Side-chain substitutions in a minibinder against acyl carrier protein

A methionine on a helix, flanked by aliphatic side chains and ringed by acidic ones, marked the site studied on the acyl carrier protein of Buchnera aphidicola. The binder was a helical miniprotein of 83 residues. All structures and binding effects described here were computed, and none was tested by experiment.

Target sequence: MINIEEKIKKIISLQLDKKIETLNKSTKFVDDLKADSLDIIELFMSLEEEFNISIPDEEMEKIIDIQSATLYIYEKNKKKFNL

Starting binder sequence: SRRKKKLRKAGIEVAAAIIDAYGDALSTDEVVDIVIELVMDEIEDYAELVPGLTLEEAIEALRPVVRKFVIRYMNLKRRERNQ

Predicted structure:
Amino acid sequence: MINIEEKIKKIISLQLDKKIETLNKSTKFVDDLKADSLDIIELFMSLEEEFNISIPDEEMEKIIDIQSATLYIYEKNKKKFNL
Amino acid sequence: SRRKKKLRKAGIEVAAAIIDAYGDALSTDEVVDIVIELVMDEIEDYAELVPGLTLEEAIEALRPVVRKFVIRYMNLKRRERNQ
Repeated sequence: MINIEEKIKKIISLQLDKKIETLNKSTKFVDDLKADSLDIIELFMSLEEEFNISIPDEEMEKIIDIQSATLYIYEKNKKKFNL
Repeated sequence: SRRKKKLRKAGIEVAAAIIDAYGDALSTDEVVDIVIELVMDEIEDYAELVPGLTLEEAIEALRPVVRKFVIRYMNLKRRERNQ
């Protein structure tokens, strides 16, 4: 969980040119970081690559902040280990 | 690497511009082919900086990333038009 959140922050910092120390679990991609549609698609493609997961388009609409992204990735990784 | 991510971002930005301009007039593969041609200089520069990487290998590494983005961005734009 903590390692996942920190990796997400690093990706956001690189992609959106934001300082990591300004990011927290409540930070919203659109509302707080002003990410547009291009930024959002690129961010989720980066997350899929980093964590080796697939994020369906309908799930992307529900993942609005760092905490929801962290939780989604955690649950997907948890299912991998239960196989 | 930072150079690989810069190349991927350039391809994605060109793809978005083409889709914004042409909408559904071009197929996914047509957009991808155009993107590759438009960023060929950037691909060549990247391949020259990575020891052992041929131009053809660099093109084929970029193509699926651009294709995945094109599919998602076209779907997003189609949904926005239907609202």

The methionine was the target's M45. In the starting model, F69 on binder helix 3 lay against it and against target L38 and I41, while binder Y73 and L76 also met I41. From the same helix, K68 formed a salt bridge with target E48, R72 with E48 and D57, and R79 with E61. On binder helix 1, R8 and K9 paired with target E49 and E42, respectively. Each mutant was made from the best design so far, the incumbent, and compared with it.

1. I12→L in helix 1 and V65→I in helix 3 together gave a better predicted binder. Before and after, position 12 only grazed target L38 and E42, and position 65 only grazed M45, although binder K9 now rested against target E42. These small shifts did not clearly explain the gain, and neither substitution could be credited alone. Both were carried forward in the new incumbent.

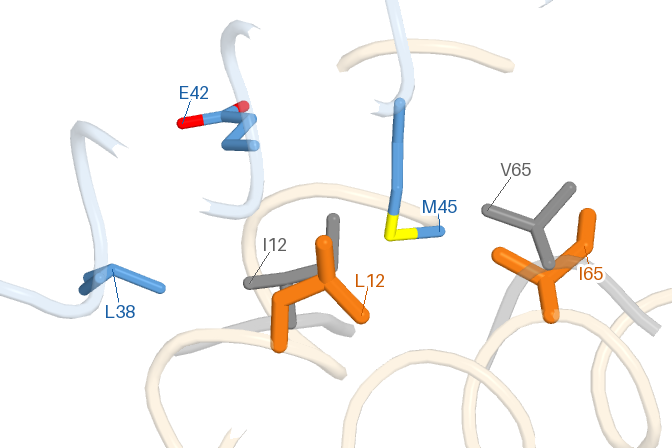
I12→L and V65→I near target L38, E42 and M45, with old side chains in gray, new ones in orange and target residues in blue. In every panel, a dashed line is a polar contact in that particular model; the description keeps to bonds found in a majority of the models.

2. R79→E in helix 3 was predicted to be harmful. The arginine had formed a salt bridge with target E61, whereas the glutamate set a negative charge beside that same carboxylate. Binder K9 also lost its packing against target E42. Repulsion from this acidic edge of the site was a likely cause, and the incumbent kept R79.

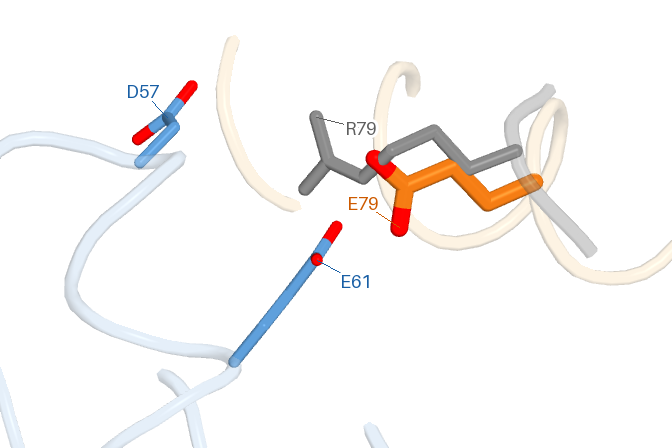
R79→E with target D57 and E61.

3. With I65→W in helix 3, predicted affinity rose sharply. Isoleucine had scarcely reached target M45, but tryptophan lay against both M45 and E49. The broad indole ring probably spanned a gap that the shorter side chain had left open, offering a flat face to the polarizable methionine and to the glutamate's methylene groups. This mutant became the incumbent.

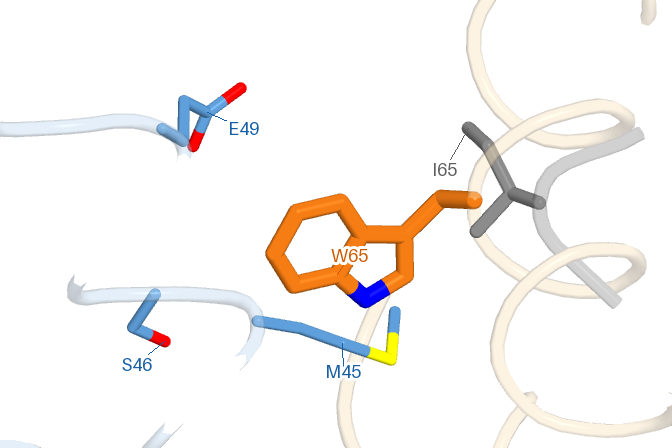
I65→W with target M45, S46 and E49.

4. E13→Q in helix 1 was predicted to be neutral. Glutamine leaned on target L38 just as glutamate had. The two have nearly the same shape and differ in charge, which suggested that the negative charge mattered little here, even facing an acidic target. The incumbent retained E13.

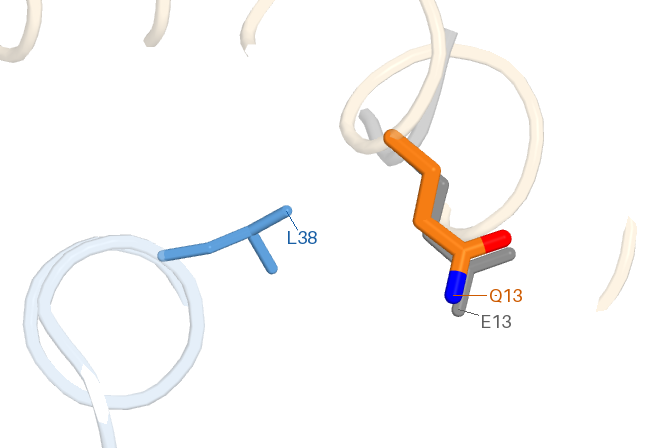
E13→Q beside target L38.

5. W65→L in helix 3 made a far poorer predicted binder. Leucine kept only a glancing contact with target M45 and none with E49, and new packing between binder R72 and target M60 did not compensate. Like valine and isoleucine before it, leucine was hydrophobic but apparently too small to cover this surface. W65 stayed.

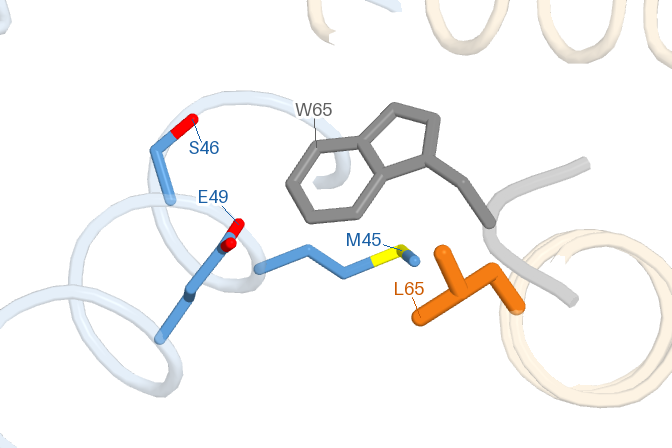
W65→L with target M45, S46 and E49.

6. The substitution F69→M in helix 3 was predicted to be severely damaging. Phenylalanine had covered target L38, I41 and M45, whereas methionine met only M45, and binder W65 came away from target E49. Binder L12 gained packing on L38, R72 on M60, and N75 a hydrogen bond to D57, without making up the loss. A rigid ring seemed to fill this hydrophobic patch better than a flexible chain, and F69 was kept.

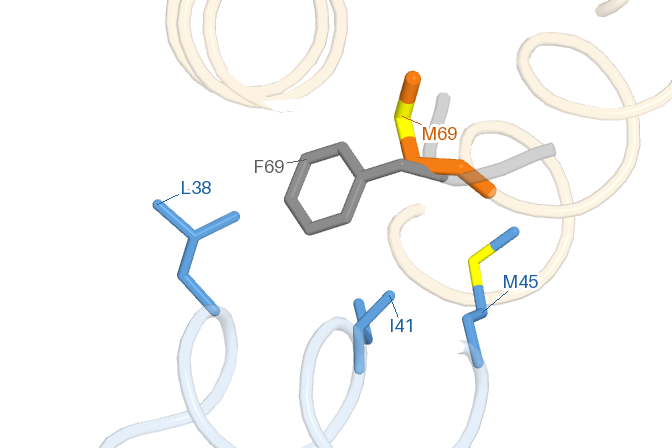
F69→M with target L38, I41 and M45.

7. When K5→W in helix 1 was combined with K68→F in helix 3, predicted affinity fell. W5 preserved the contact with target L14 and added S46, and binder R72 reached target M60. F68 still lay on target M45 but could not reproduce the lysine's salt bridge with E48. That lost bridge was a plausible cause, though the bulk at position 5 could also have contributed. Neither substitution was adopted.

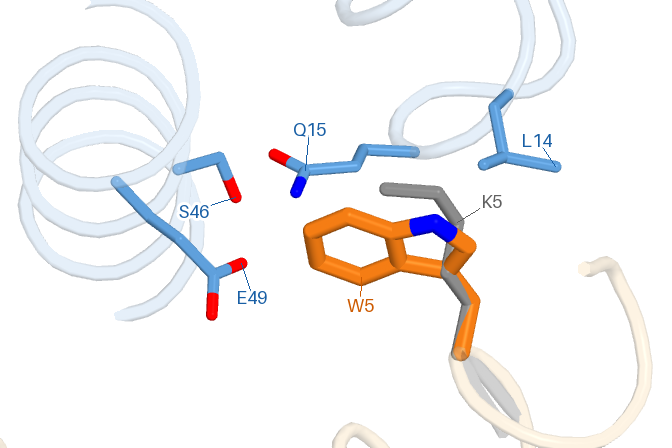
K5→W with target L14, Q15, S46 and E49.

8. A16→Y in helix 1 was predicted to be strongly deleterious. In the incumbent, alanine lightly brushed target L38, while tyrosine found no stable partner. Binder R8 and K9 lost their salt bridges to target E49 and E42, respectively, and W65 no longer rested on E49. Such scattered losses suggested that the large ring did not fit and had displaced the binder. A16 remained.

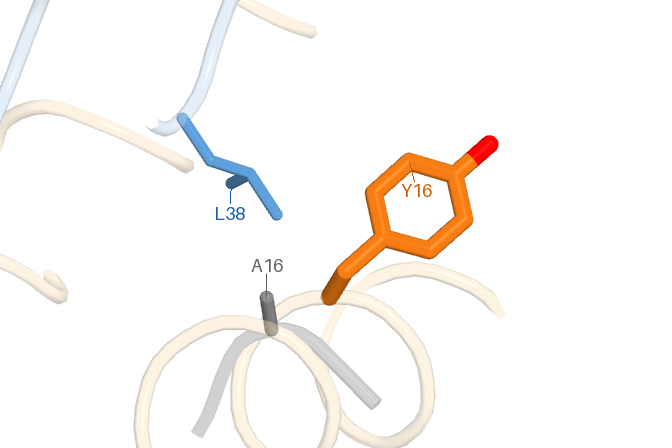
A16→Y near target L38.

9. Predicted affinity fell steeply with K9→W in helix 1. The incumbent's lysine lay along target L38 and formed salt bridges with D39 and E42. Tryptophan packed against L38 and E42 but had no charge to offer. Lysine probably suited this spot because its hydrocarbon stem could meet the leucine while its tip paired with the acids. The incumbent was unchanged.

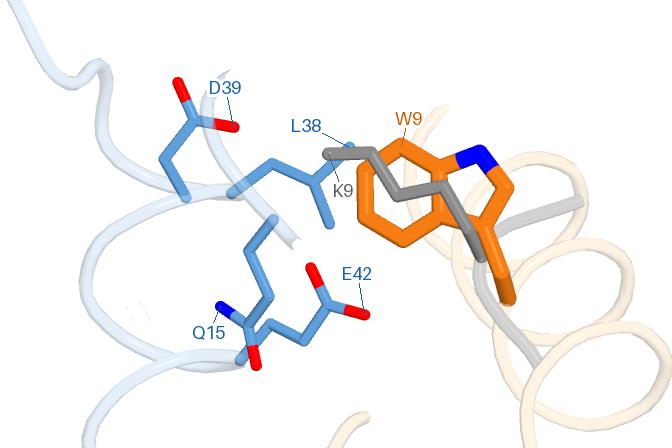
K9→W with target Q15, L38, D39 and E42.

10. The mutant carrying K9→M in helix 1 and R72→N in helix 3 was a much poorer predicted binder. It could not be placed reliably on the target, so its contacts were unknown. In the incumbent, K9 had paired with target D39 and E42, while R72 had lain on I41, bridged E48 and D57, and hydrogen-bonded to the backbone of I55. Removing both positive charges may have loosened both helices, but the effects could not be separated. The mutant was set aside.

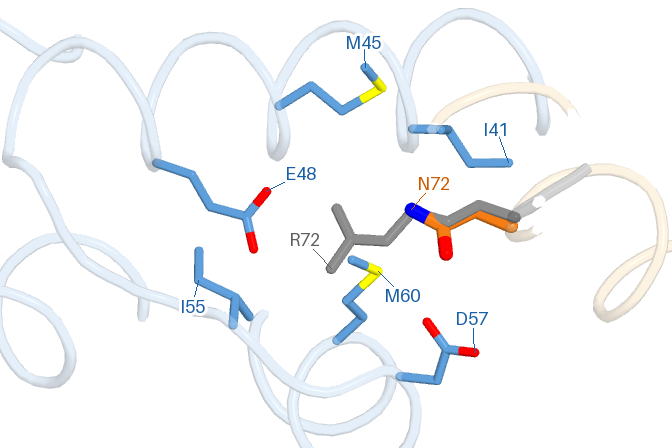
R72→N with target I41, M45, E48, I55, D57 and M60.

11. F69→L and R72→Y, both in helix 3, were together predicted to be very harmful. Again, no trustworthy bound arrangement emerged. Leucine lacked the ring that had covered target L38, I41 and M45, and tyrosine lacked the charge that had engaged E48 and D57. Either loss, or both, might have been responsible, and the incumbent stood.

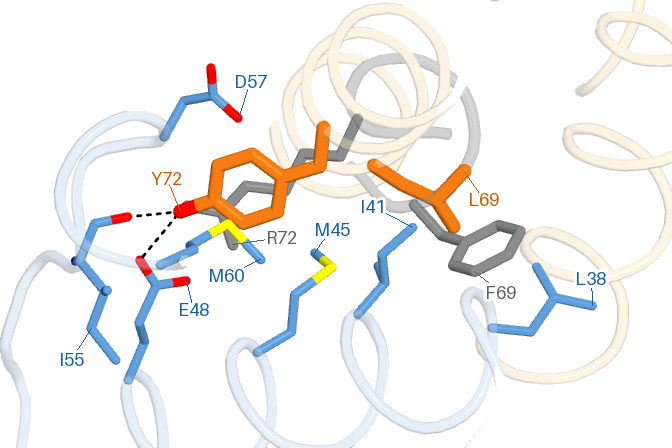
F69→L and R72→Y with target L38, I41, M45, E48, I55, D57 and M60.

12. E13→R in helix 1 yielded a poorer predicted binder. Glutamate had rested on target L38, but arginine only skimmed it and gained no salt bridge with nearby D39. Since glutamine had kept that packing and was predicted to be tolerated, the weakened contact was a reasonable explanation. Extra positive charge was thus not automatically useful against an acidic target, and E13 stayed.

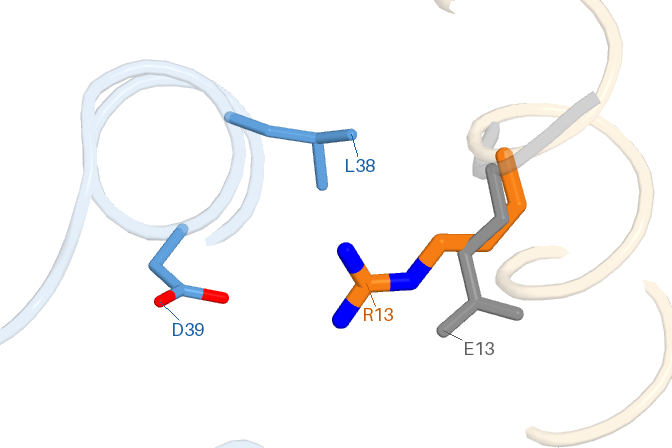
E13→R with target L38 and D39.

13. The helix 3 pair R72→M and N75→H was predicted to be highly damaging. Methionine settled against target I41, M45 and M60, but gave up the salt bridges to E48 and D57 and the hydrogen bond to the I55 backbone. Position 75 had only marginal contact with D57 as either residue. The contacts pointed to the loss of arginine's polar network, although the histidine's share was not isolated. Neither substitution was carried forward.

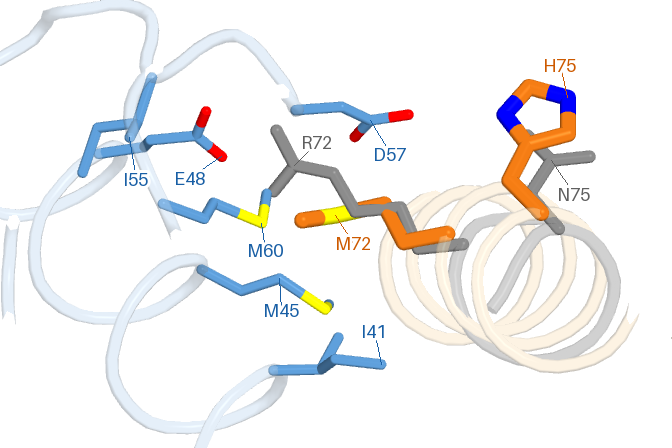
R72→M and N75→H with target I41, M45, E48, I55, D57 and M60.

14. After R8→H in helix 1, predicted affinity fell. Arginine's salt bridge with target E49 disappeared, and histidine made no lasting contact. The interface also rearranged: binder K9 traded target E42 for D36, binder K6 took up E42, N75 hydrogen-bonded to target D57, and W65 left E49. Histidine, shorter and mostly uncharged, was presumably unable to hold this edge in place. The incumbent kept R8.

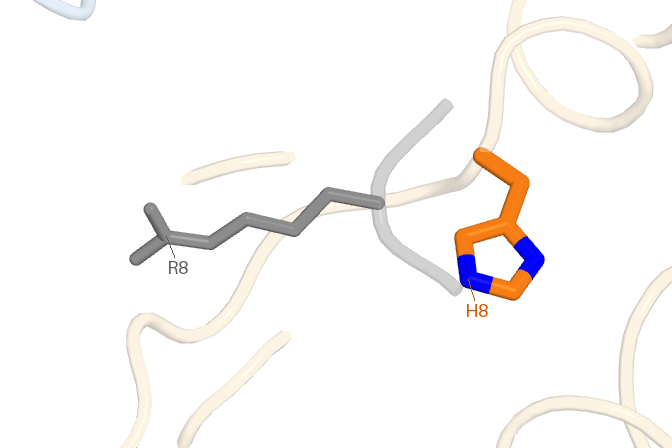
R8→H, with the old binder laid onto the new pose and no target residue near enough to be drawn.

15. K5→V in helix 1 was predicted to be advantageous. Lysine had touched target L14, and valine sat against both L14 and Q15. Elsewhere, binder L12 gained packing on target L38 and W65 on S46, while L76 left S37 and R79 lost its bridge to E61. A compact nonpolar side chain may have let this end of helix 1 settle more snugly, outweighing the losses toward the end of helix 3. This mutant became the incumbent.

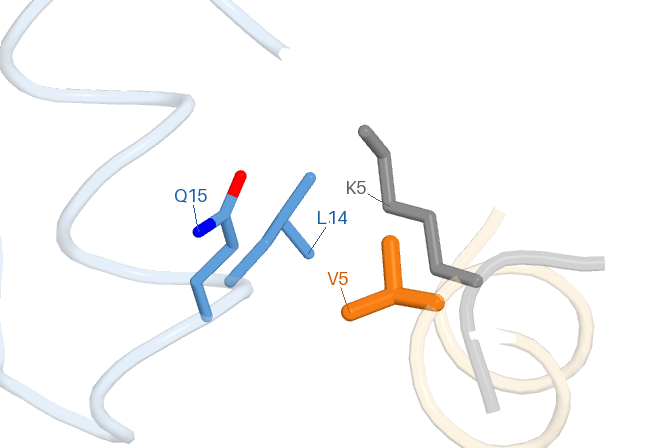
K5→V with target L14 and Q15.

16. R8→Y in helix 1 was predicted to be deleterious. Tyrosine forfeited the salt bridge with target E49 and found no consistent contact in exchange. Together with the histidine result, this suggested that position 8 needed a long, positively charged side chain for which a ring was no replacement. R8 was retained.

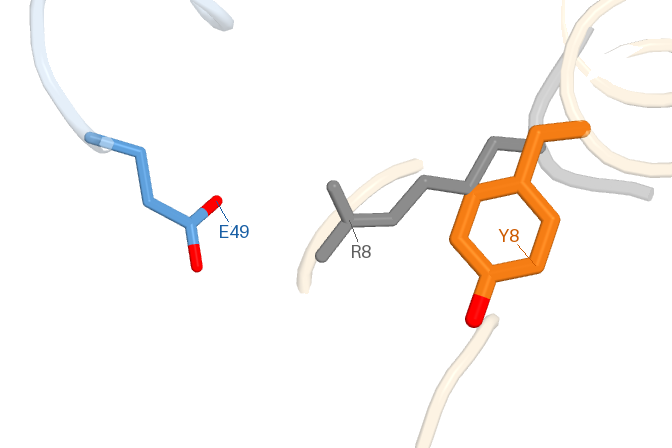
R8→Y near target E49.

The best design overall was mutant 15, which carried K5→V, I12→L and V65→W relative to the start. It was a far better predicted binder than the starting design, and its interface was modeled with confidence.

Final binder sequence: SRRKVKLRKAGLEVAAAIIDAYGDALSTDEVVDIVIELVMDEIEDYAELVPGLTLEEAIEALRPWVRKFVIRYMNLKRRERNQ

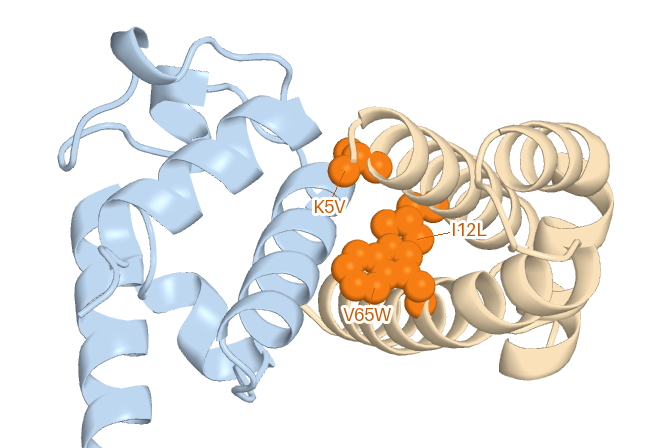
The whole final complex, with the target in pale blue, the binder in pale orange and the side chains that differ from the start as orange spheres.

Against this target, the predictions favored aromatic rings over the hydrophobic center. Binder position 65 did best as tryptophan, covering target M45, S46 and E49, and position 69 as phenylalanine, covering L38, I41 and M45. Binder L12 and Y73 added packing beside them. Along helix 1, the models preferred valine at position 5 against target L14 and Q15, glutamate or glutamine at 13 against L38, and a small residue at 16.

Around that center, they favored long, positively charged binder side chains with specific acidic partners on the target: R8 with E49, K9 with D39 and E42, K68 with E48, and R72 with E48, D57 and the I55 backbone. Binder R79 paired with E61 at first and D57 in the end. The case for K68 and R72 rested on double mutants and was therefore less direct. The predictions disfavored aliphatic replacements for the central rings, bulk at position 16, arginine at 13, an acid at 79, and trading a salt bridge for an uncharged side chain, even one that added packing.